# Side-chain edits in a minibinder against a Chitinophagaceae YraN family protein

The target was a YraN family protein from Chitinophagaceae, possibly a single domain of it. Its site comprised a helical face, bearing both acidic and nonpolar side chains, and an adjoining strand.

Target sequence: MQQSPFTEEKVELCVLNWLANSGYHLIRRNWQHCQDNVDIIATRANRLHFIGITTKKYPDTGLSCQGMTRKKILSILQASQQYLKCNPQWKEAVVDVLTVTLIREEPADCVLTRNIQMTY

Starting 69-residue binder: QLDLEGKEYELYKLKFSNYYFALVKLKDEDGEEYVYIYANGPFLWISEEYFKEFLEKYKKRIEIIKIKN

Predicted starting complex, target first:
């Protein structure tokens, strides 16, 4: 994350609060396997979620973070496959994207985009 | 919400940045330990792995104060 240390802390608090209010159990944060990384591994309603985090600055100046890149989504998918191999109690997992909106470096809103899919 | 009635637990206050968290370590009747963190909402269950990583990542910016024995 290319933000100041104080912004990173505030985003972490926002993410933790969002997870709590949304009924998740938090398993891992910033889980890495080889060169792949997933921001959040969590469960909700007996379903495993791999959640990528992206930030969006408001007002959008065109220089802020955009949506999730293809490379990052692929990295999450590859990491998720490895996690499922090591945790066979989970039959399937869902990949989601959590967008954190920043106003003057303050997290203001968290919006989940569910079930991100890569089409062939 | 977290239900603490009739259960043994430890309560801590974590100061992190300009915010305070409540941390509850709960032990059920089978001896299983659970860690919950409260940050402006309902309590969040967190894995022990995440808890250890969180403390290590922020160890220079966290102050932990035990409230209940």
């Amino acid at each position: 994350m290319q933000q100041s240390p104080f912004t990173e802390e505030k985003v972490e608090l926002c993410v933790l609060n969002w997870l709590a209010n949304s009924g998740y159990h938090l398993i891992r944060r910033n889980w890495q396997h080889c060169q792949d990384n997933v921001d959040i591994i969590a469960t909700r309603a007996n379903r495993l979620h791999f959640i990528g985090i992206t930030t969006k600055k408001y007002p959008d100046t065109g220089l802020s973070c955009q949506g999730m890149t293809r490379k990052k989504i692929l990295s999450i998918l590859q990491a998720s496959q490895q996690y499922l191999k090591c945790n066979p109690q989970w039959k399937e997992a869902v990949v989601d994207v959590l967008t954190v909106t920043l106003i003057r470096e303050e997290p203001a809103d968290c919006v989940l985009t569910r079930n991100i899919q890569m089409t062939y | 919400q977290l239900d603490l009635e009739g259960k043994e637990y430890e309560l801590y206050k974590l100061k992190f940045s300009n915010y305070y968290f409540a941390l509850v370590k709960l032990k059920d009747e089978d001896g299983e330990e659970y860690v919950y963190i409260y940050a402006n909402g309902p309590f969040l269950w967190i894995s022990e792995e995440y808890f250890k990583e969180f403390l290590e990542k922020y160890k220079k910016r966290i102050e932990i104060i035990k409230i209940k024995n």

Structures and outcomes were computed rather than measured, so every statement about binding is a prediction. Each mutant carried one binder edit and was compared with the template, the best design up to that point.

## 1. Asparagine 40 to leucine

Changing asparagine 40 to leucine made binding far less likely, by the model. This loop residue had only grazed target Asn17, and the mutant could not be placed confidently. So slight a contact did not explain the loss.

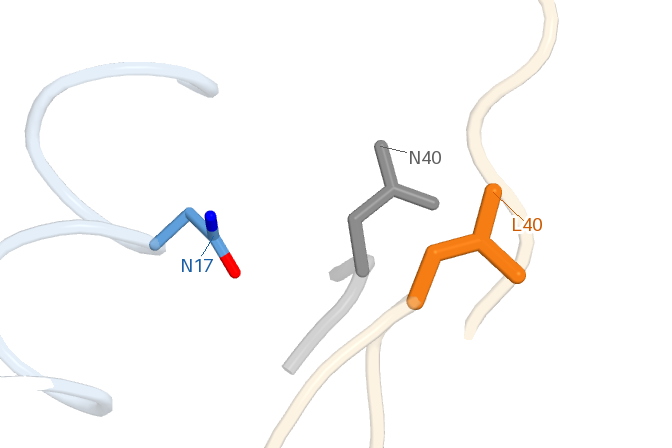
Asparagine 40 (gray) to leucine (orange), with target Asn17 (blue). Each close-up shows one of several predicted models, with close polar atoms joined by dashes; the text goes by what most predictions agree on, which may be fewer bonds.

## 2. Tyrosine 19 to asparagine

Tyrosine 19 to asparagine was predicted to be beneficial and entered the template. On the second strand, tyrosine had rested against target Leu13, which asparagine scarcely reached. A ring was evidently dispensable here, although reduced contact did not account for the gain.

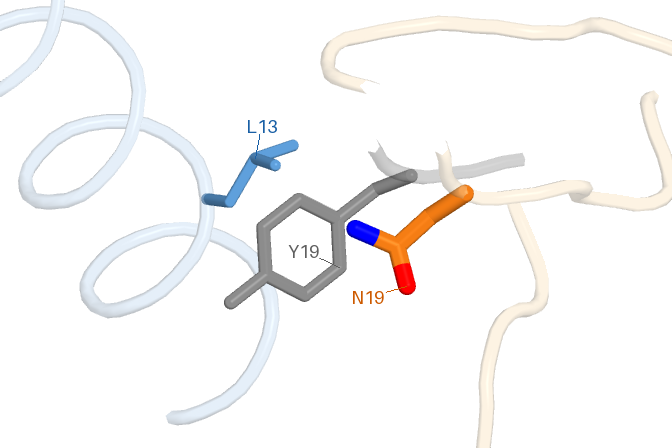
Tyrosine 19 to asparagine, beside target Leu13.

## 3. Leucine 44 to valine

With leucine 44 changed to valine, the modelled interface deteriorated sharply. Leucine had extended from the fourth strand to target Leu16, Leu19, Ala20 and Leu26, whereas the mutant had no reliable docked position. Valine was probably too short to fill this hydrophobic patch.

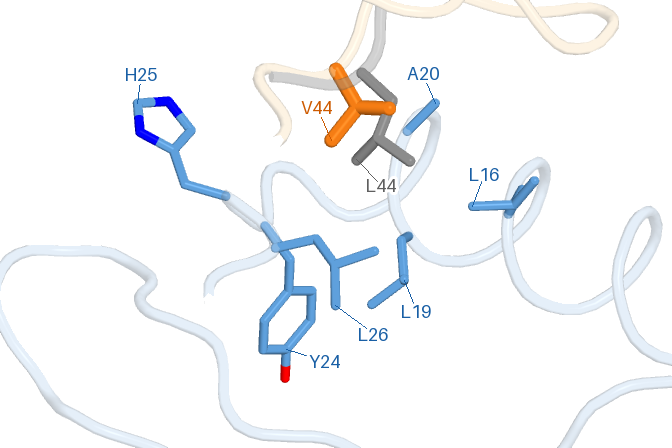
Leucine 44 to valine, with target Leu16, Leu19, Ala20 and Leu26.

## 4. Phenylalanine 16 to isoleucine

Phenylalanine 16 to isoleucine was predicted to be neutral and was not retained. The first-strand ring had lain against target Glu9 and Leu13, while isoleucine only brushed Glu9. Binder Lys57 also lost its salt bridge to target Glu8, and binder Arg61 its packing on Glu9, apparently at little cost.

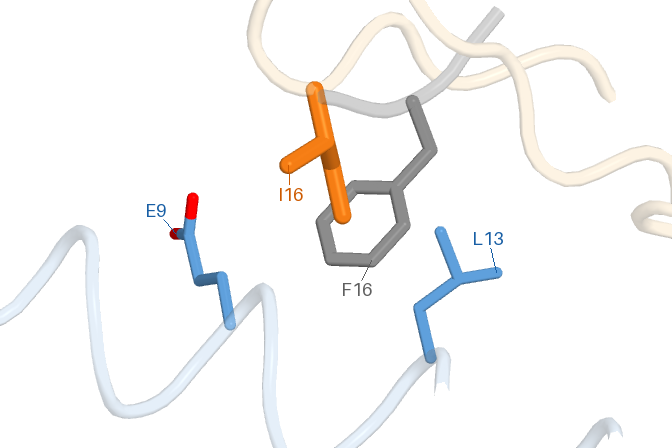
Phenylalanine 16 to isoleucine, near target Glu9 and Leu13.

## 5. Tyrosine 58 to alanine

The tyrosine 58 to alanine mutant ranked far lower. Tyrosine, on the binder's helix, had packed against target Glu9, and without it no confident complex emerged. Removing the ring may have left a gap at the interface or loosened the helix.

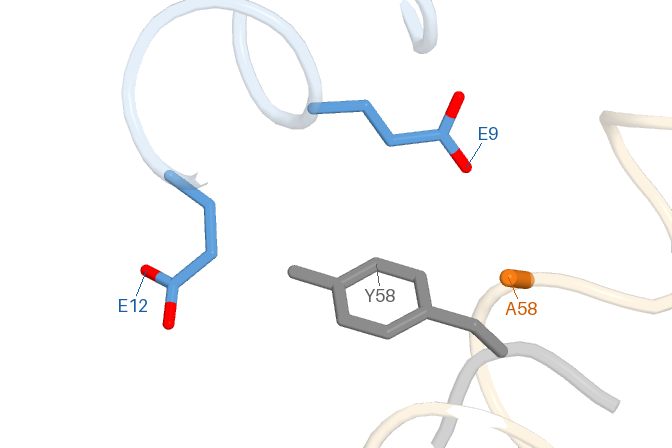
Tyrosine 58 to alanine, with target Glu9 and Glu12.

## 6. Phenylalanine 54 to tyrosine

Phenylalanine 54 to tyrosine was predicted to be strongly deleterious. This helix residue had only skimmed target Glu12 and Leu16, yet the mutant's placement became uncertain. The added hydroxyl may have been hard to accommodate in a tight, nonpolar space.

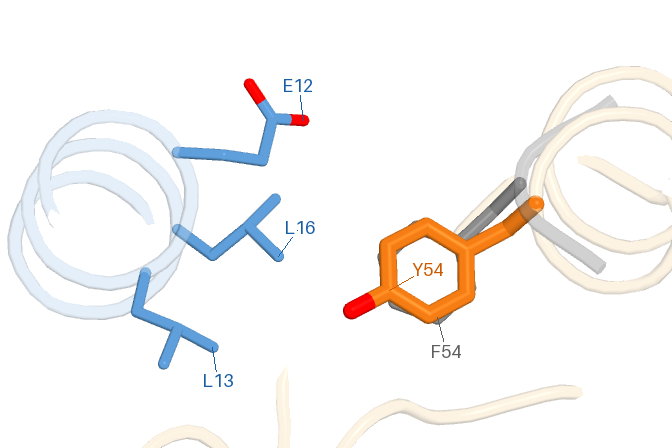
Phenylalanine 54 to tyrosine, near target Glu12, Leu13 and Leu16.

## 7. Proline 42 to serine

Changing proline 42 to serine strengthened the modelled interaction, and the edit was carried forward. On the fourth strand, proline had packed against target Ala20 and Asn21; serine kept the former contact and hydrogen-bonded to Asn21. Binder Phe16, Asn19 and Arg61 gained packing on target Glu12, Leu13 and Phe6, respectively, suggesting that a more flexible residue let the binder settle closer.

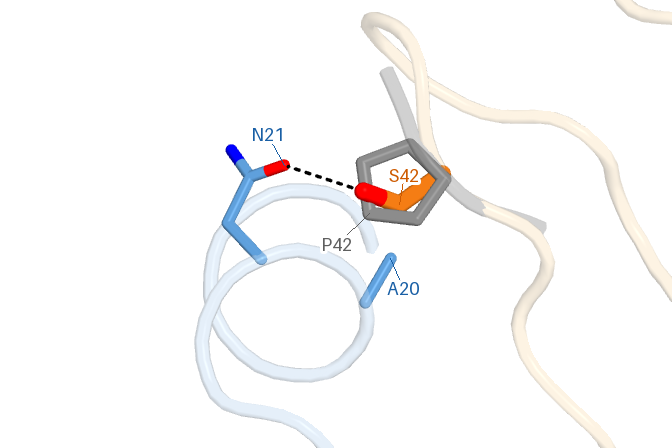
Proline 42 to serine, beside target Ala20 and Asn21.

## 8. Alanine 39 to isoleucine

Alanine 39 to isoleucine improved the modelled interface and joined the template. From the third strand, alanine had hardly reached target Asn17, Ala20 and Asn21. Isoleucine packed against Leu16 and Asn17, plausibly filling spare room, and neighbouring binder Asn40 gained a hydrogen bond to target Asn17.

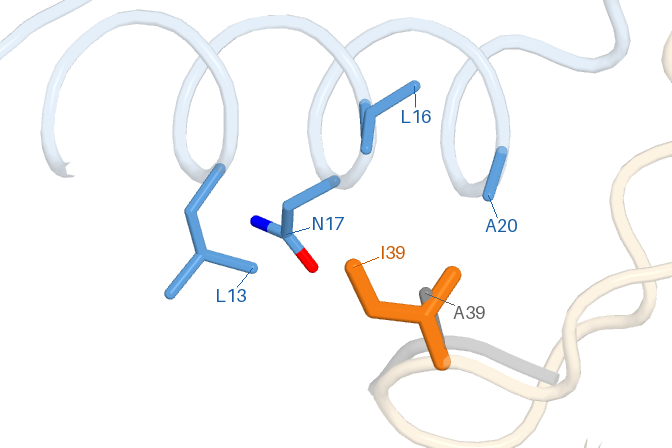
Alanine 39 to isoleucine, with target Leu13, Leu16, Asn17 and Ala20.

## 9. Tyrosine 50 to asparagine

The tyrosine 50 to asparagine mutant was much less likely to bind, by the model. From the helix, tyrosine had hydrogen-bonded to target Glu12 and packed against Leu16, Leu26 and Arg29. The mutant could not be docked with confidence, presumably because asparagine lacked the reach and surface to span the target's helix and strand.

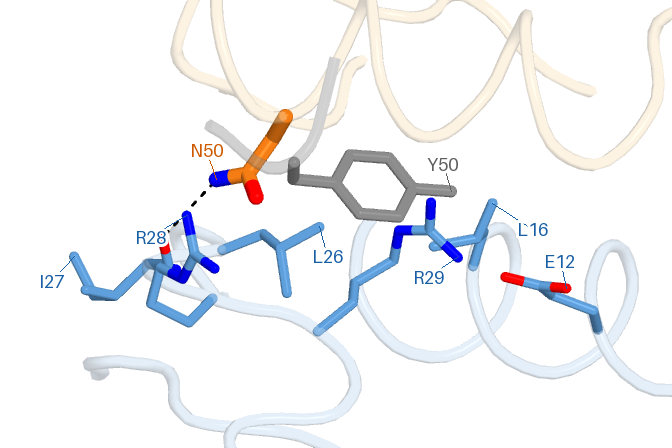
Tyrosine 50 to asparagine, with target Glu12, Leu16, Leu26 and Arg29.

## 10. Lysine 13 to glutamate

Lysine 13 to glutamate ranked far below the template. Neither side chain at this first-strand position touched the target consistently, so contacts offered no explanation. The charge reversal might have been unfavourable opposite the acidic target helix.

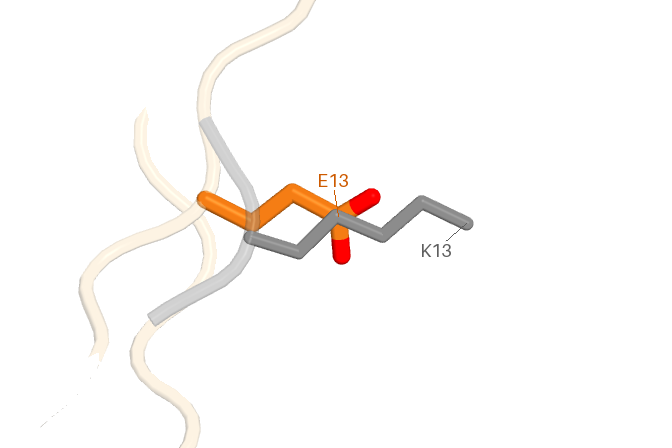
Lysine 13 to glutamate, with no target residue close enough to be drawn.

## 11. Arginine 61 to tyrosine

With arginine 61 changed to tyrosine, the modelled interaction became much weaker. Tyrosine preserved this loop residue's packing on target Phe6 and Glu9 but lost the salt bridge to Glu9, suggesting that the charge mattered. Binder Phe16, Ser17 and Asn19 also lost packing on target Glu12, Glu9 and Leu13, respectively, and new nonpolar contacts elsewhere did not compensate.

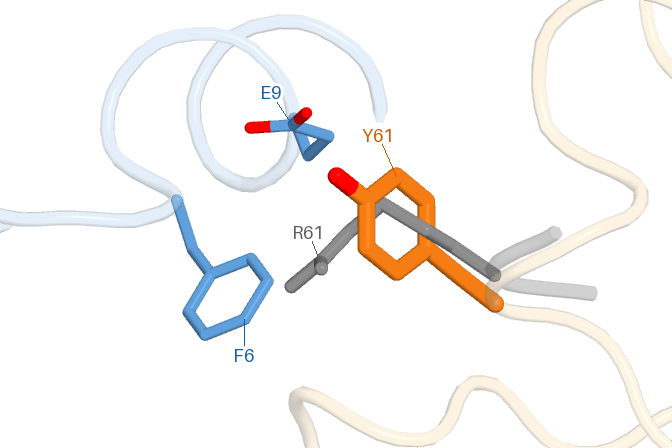
Arginine 61 to tyrosine, beside target Phe6 and Glu9.

## 12. Isoleucine 65 to lysine

Isoleucine 65 to lysine was predicted to be highly deleterious. Neither residue made persistent target contact from the fifth strand, yet binder Phe16, Ser17 and Asn19 lost the same packing as in the preceding mutant, while binder Leu44 gained contact with target Leu26. Replacing a strand-favouring hydrophobic residue may have disturbed the binder's sheet.

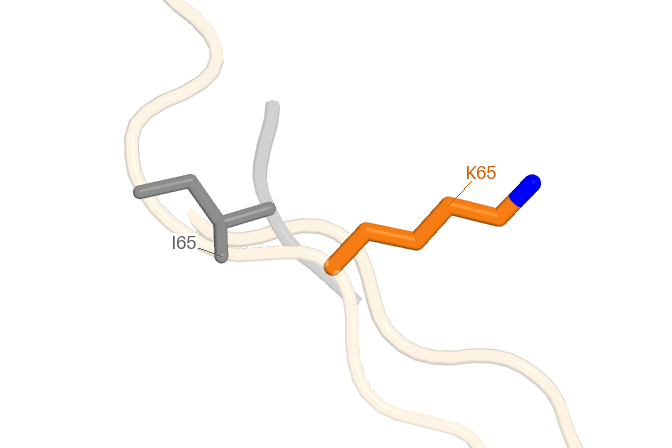
Isoleucine 65 to lysine, with no target residue near enough to show.

## 13. Serine 42 to proline

Reverting serine 42 to proline ranked lower. In this template serine packed only against target Ala20. Proline added contact with Asn21, but the hydrogen bond from binder Asn40 to target Asn17 disappeared. As before, the rigid ring seemed to constrain the local fit.

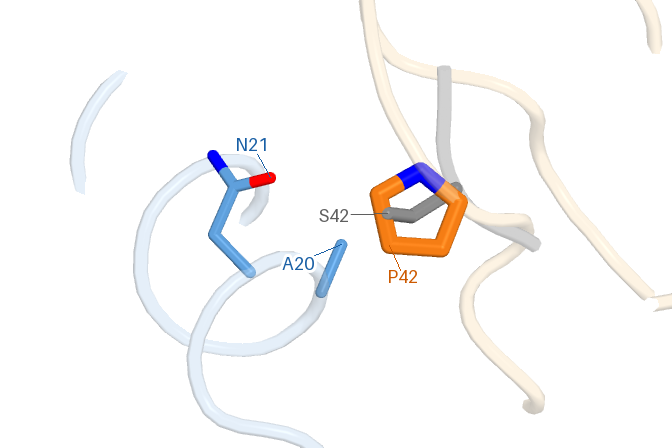
Serine 42 to proline, with target Ala20 and Asn21.

## 14. Asparagine 40 to arginine

Asparagine 40 to arginine greatly weakened the modelled interaction. Arginine still lay against target Asn17 but lacked the hydrogen bond, and binder Phe16 and Ser17 lost packing on target Glu12 and Glu9. Since leucine had also fared poorly before that bond appeared, asparagine may additionally have supported the loop's shape.

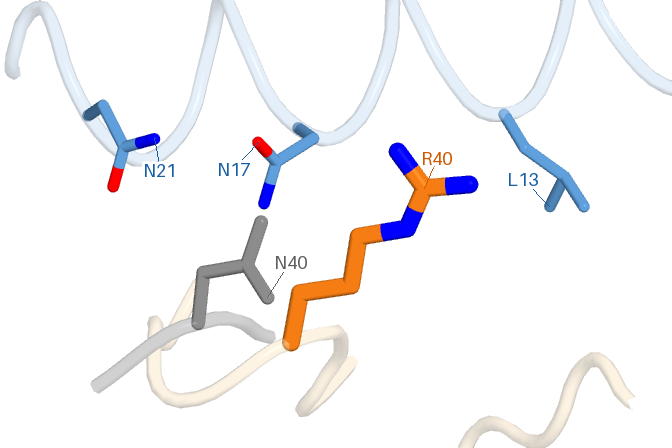
Asparagine 40 to arginine, near target Leu13, Asn17 and Asn21.

## 15. Serine 17 to asparagine

The modelled interface deteriorated when serine 17 was changed to asparagine. The larger loop residue kept serine's contact with target Glu9 and added Leu13, but binder Phe16 lost packing on target Glu12, and binder Asn19 on Leu13. The extra bulk may have displaced these neighbours.

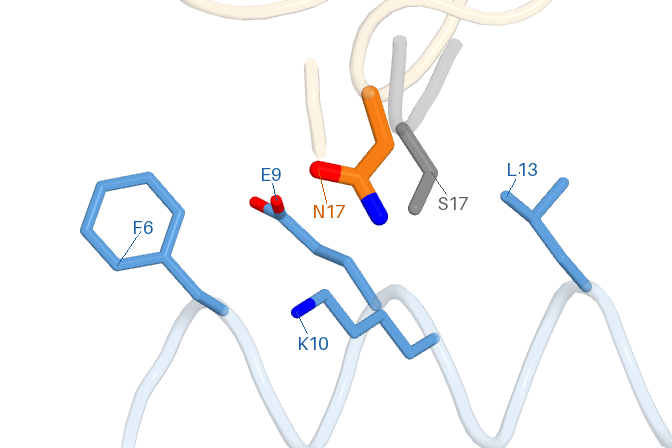
Serine 17 to asparagine, with target Phe6, Glu9, Lys10 and Leu13.

## 16. Isoleucine 39 to leucine

Isoleucine 39 to leucine left the ranking essentially unchanged, and isoleucine was kept. Leucine maintained the packing on target Leu16 and Asn17 and also reached Ala20. Hydrophobic bulk appeared to matter more here than branching pattern.

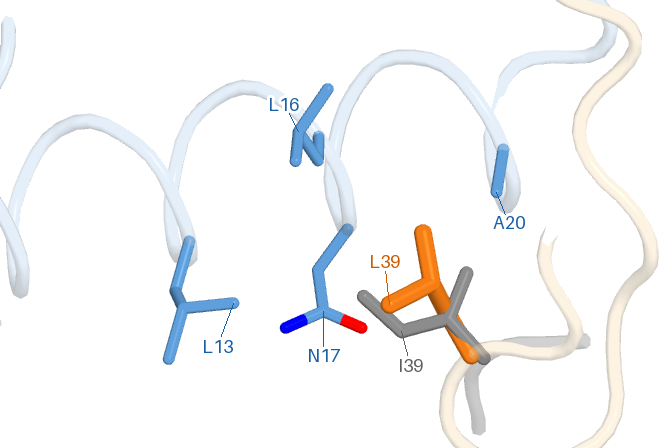
Isoleucine 39 to leucine, with target Leu13, Leu16, Asn17 and Ala20.

## 17. Phenylalanine 16 to tyrosine

Phenylalanine 16 to tyrosine made binding much less likely, by the model. Tyrosine still packed against target Glu9 and Leu13 and hydrogen-bonded to the Glu9 backbone, but lost contact with Glu12. Despite some new packing elsewhere, the binder lost the Tyr50 hydrogen bond to Glu12, the Lys57 salt bridge to Glu8 and the Ser17 contact with Glu9. Because isoleucine had been tolerated in an earlier template, the hydroxyl was the likely problem.

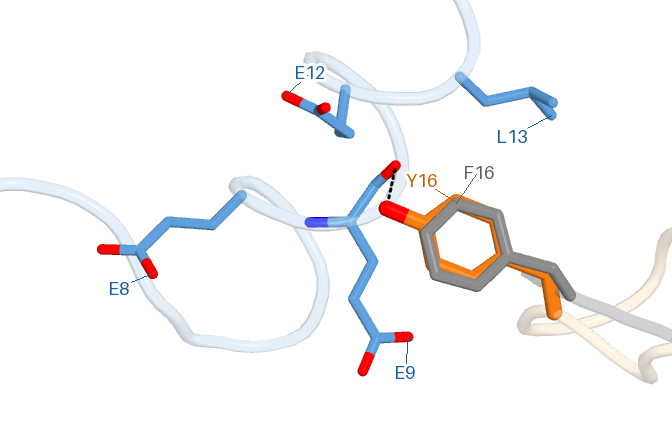
Phenylalanine 16 to tyrosine, with target Glu8, Glu9, Glu12 and Leu13.

## The final design and the target's preferences

The best design combined tyrosine 19 to asparagine, alanine 39 to isoleucine and proline 42 to serine. It ranked far higher than the start and had a confidently predicted interface.

Final sequence: QLDLEGKEYELYKLKFSNNYFALVKLKDEDGEEYVYIYINGSFLWISEEYFKEFLEKYKKRIEIIKIKN

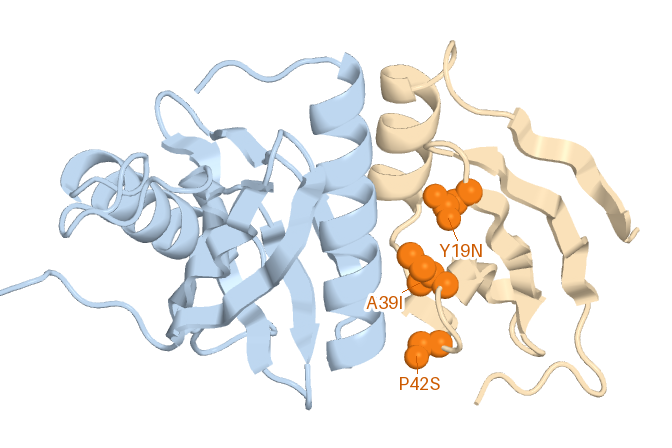
The final complex, with the target pale blue, the binder pale orange and the changed side chains as orange spheres.

The predictions favoured hydrophobic cover around target Leu16: leucine at binder position 44, isoleucine or leucine at 39, and tyrosine at 50, whose hydroxyl also reached target Glu12. Along the acidic part of the target helix, they favoured binder Tyr58, a positively charged Arg61 opposite target Glu9, and a nonpolar residue at 16. Small polar side chains suited binder positions 17 and 42, and asparagine suited 19 and 40. Backbone hydrogen bonds from binder Trp45 and Ser47 to target Leu26, and salt bridges from binder Glu53 and Lys57 to target Arg28 and Glu8, also carried the modelled interface, although these positions were never edited.

The predictions argued against smaller side chains at binder positions 44, 50 and 58, hydroxylated rings at 16 and 54, proline at 42, and leucine or arginine at 40. Away from the contact surface, they favoured keeping binder Lys13 and Ile65 over introducing glutamate and lysine, respectively.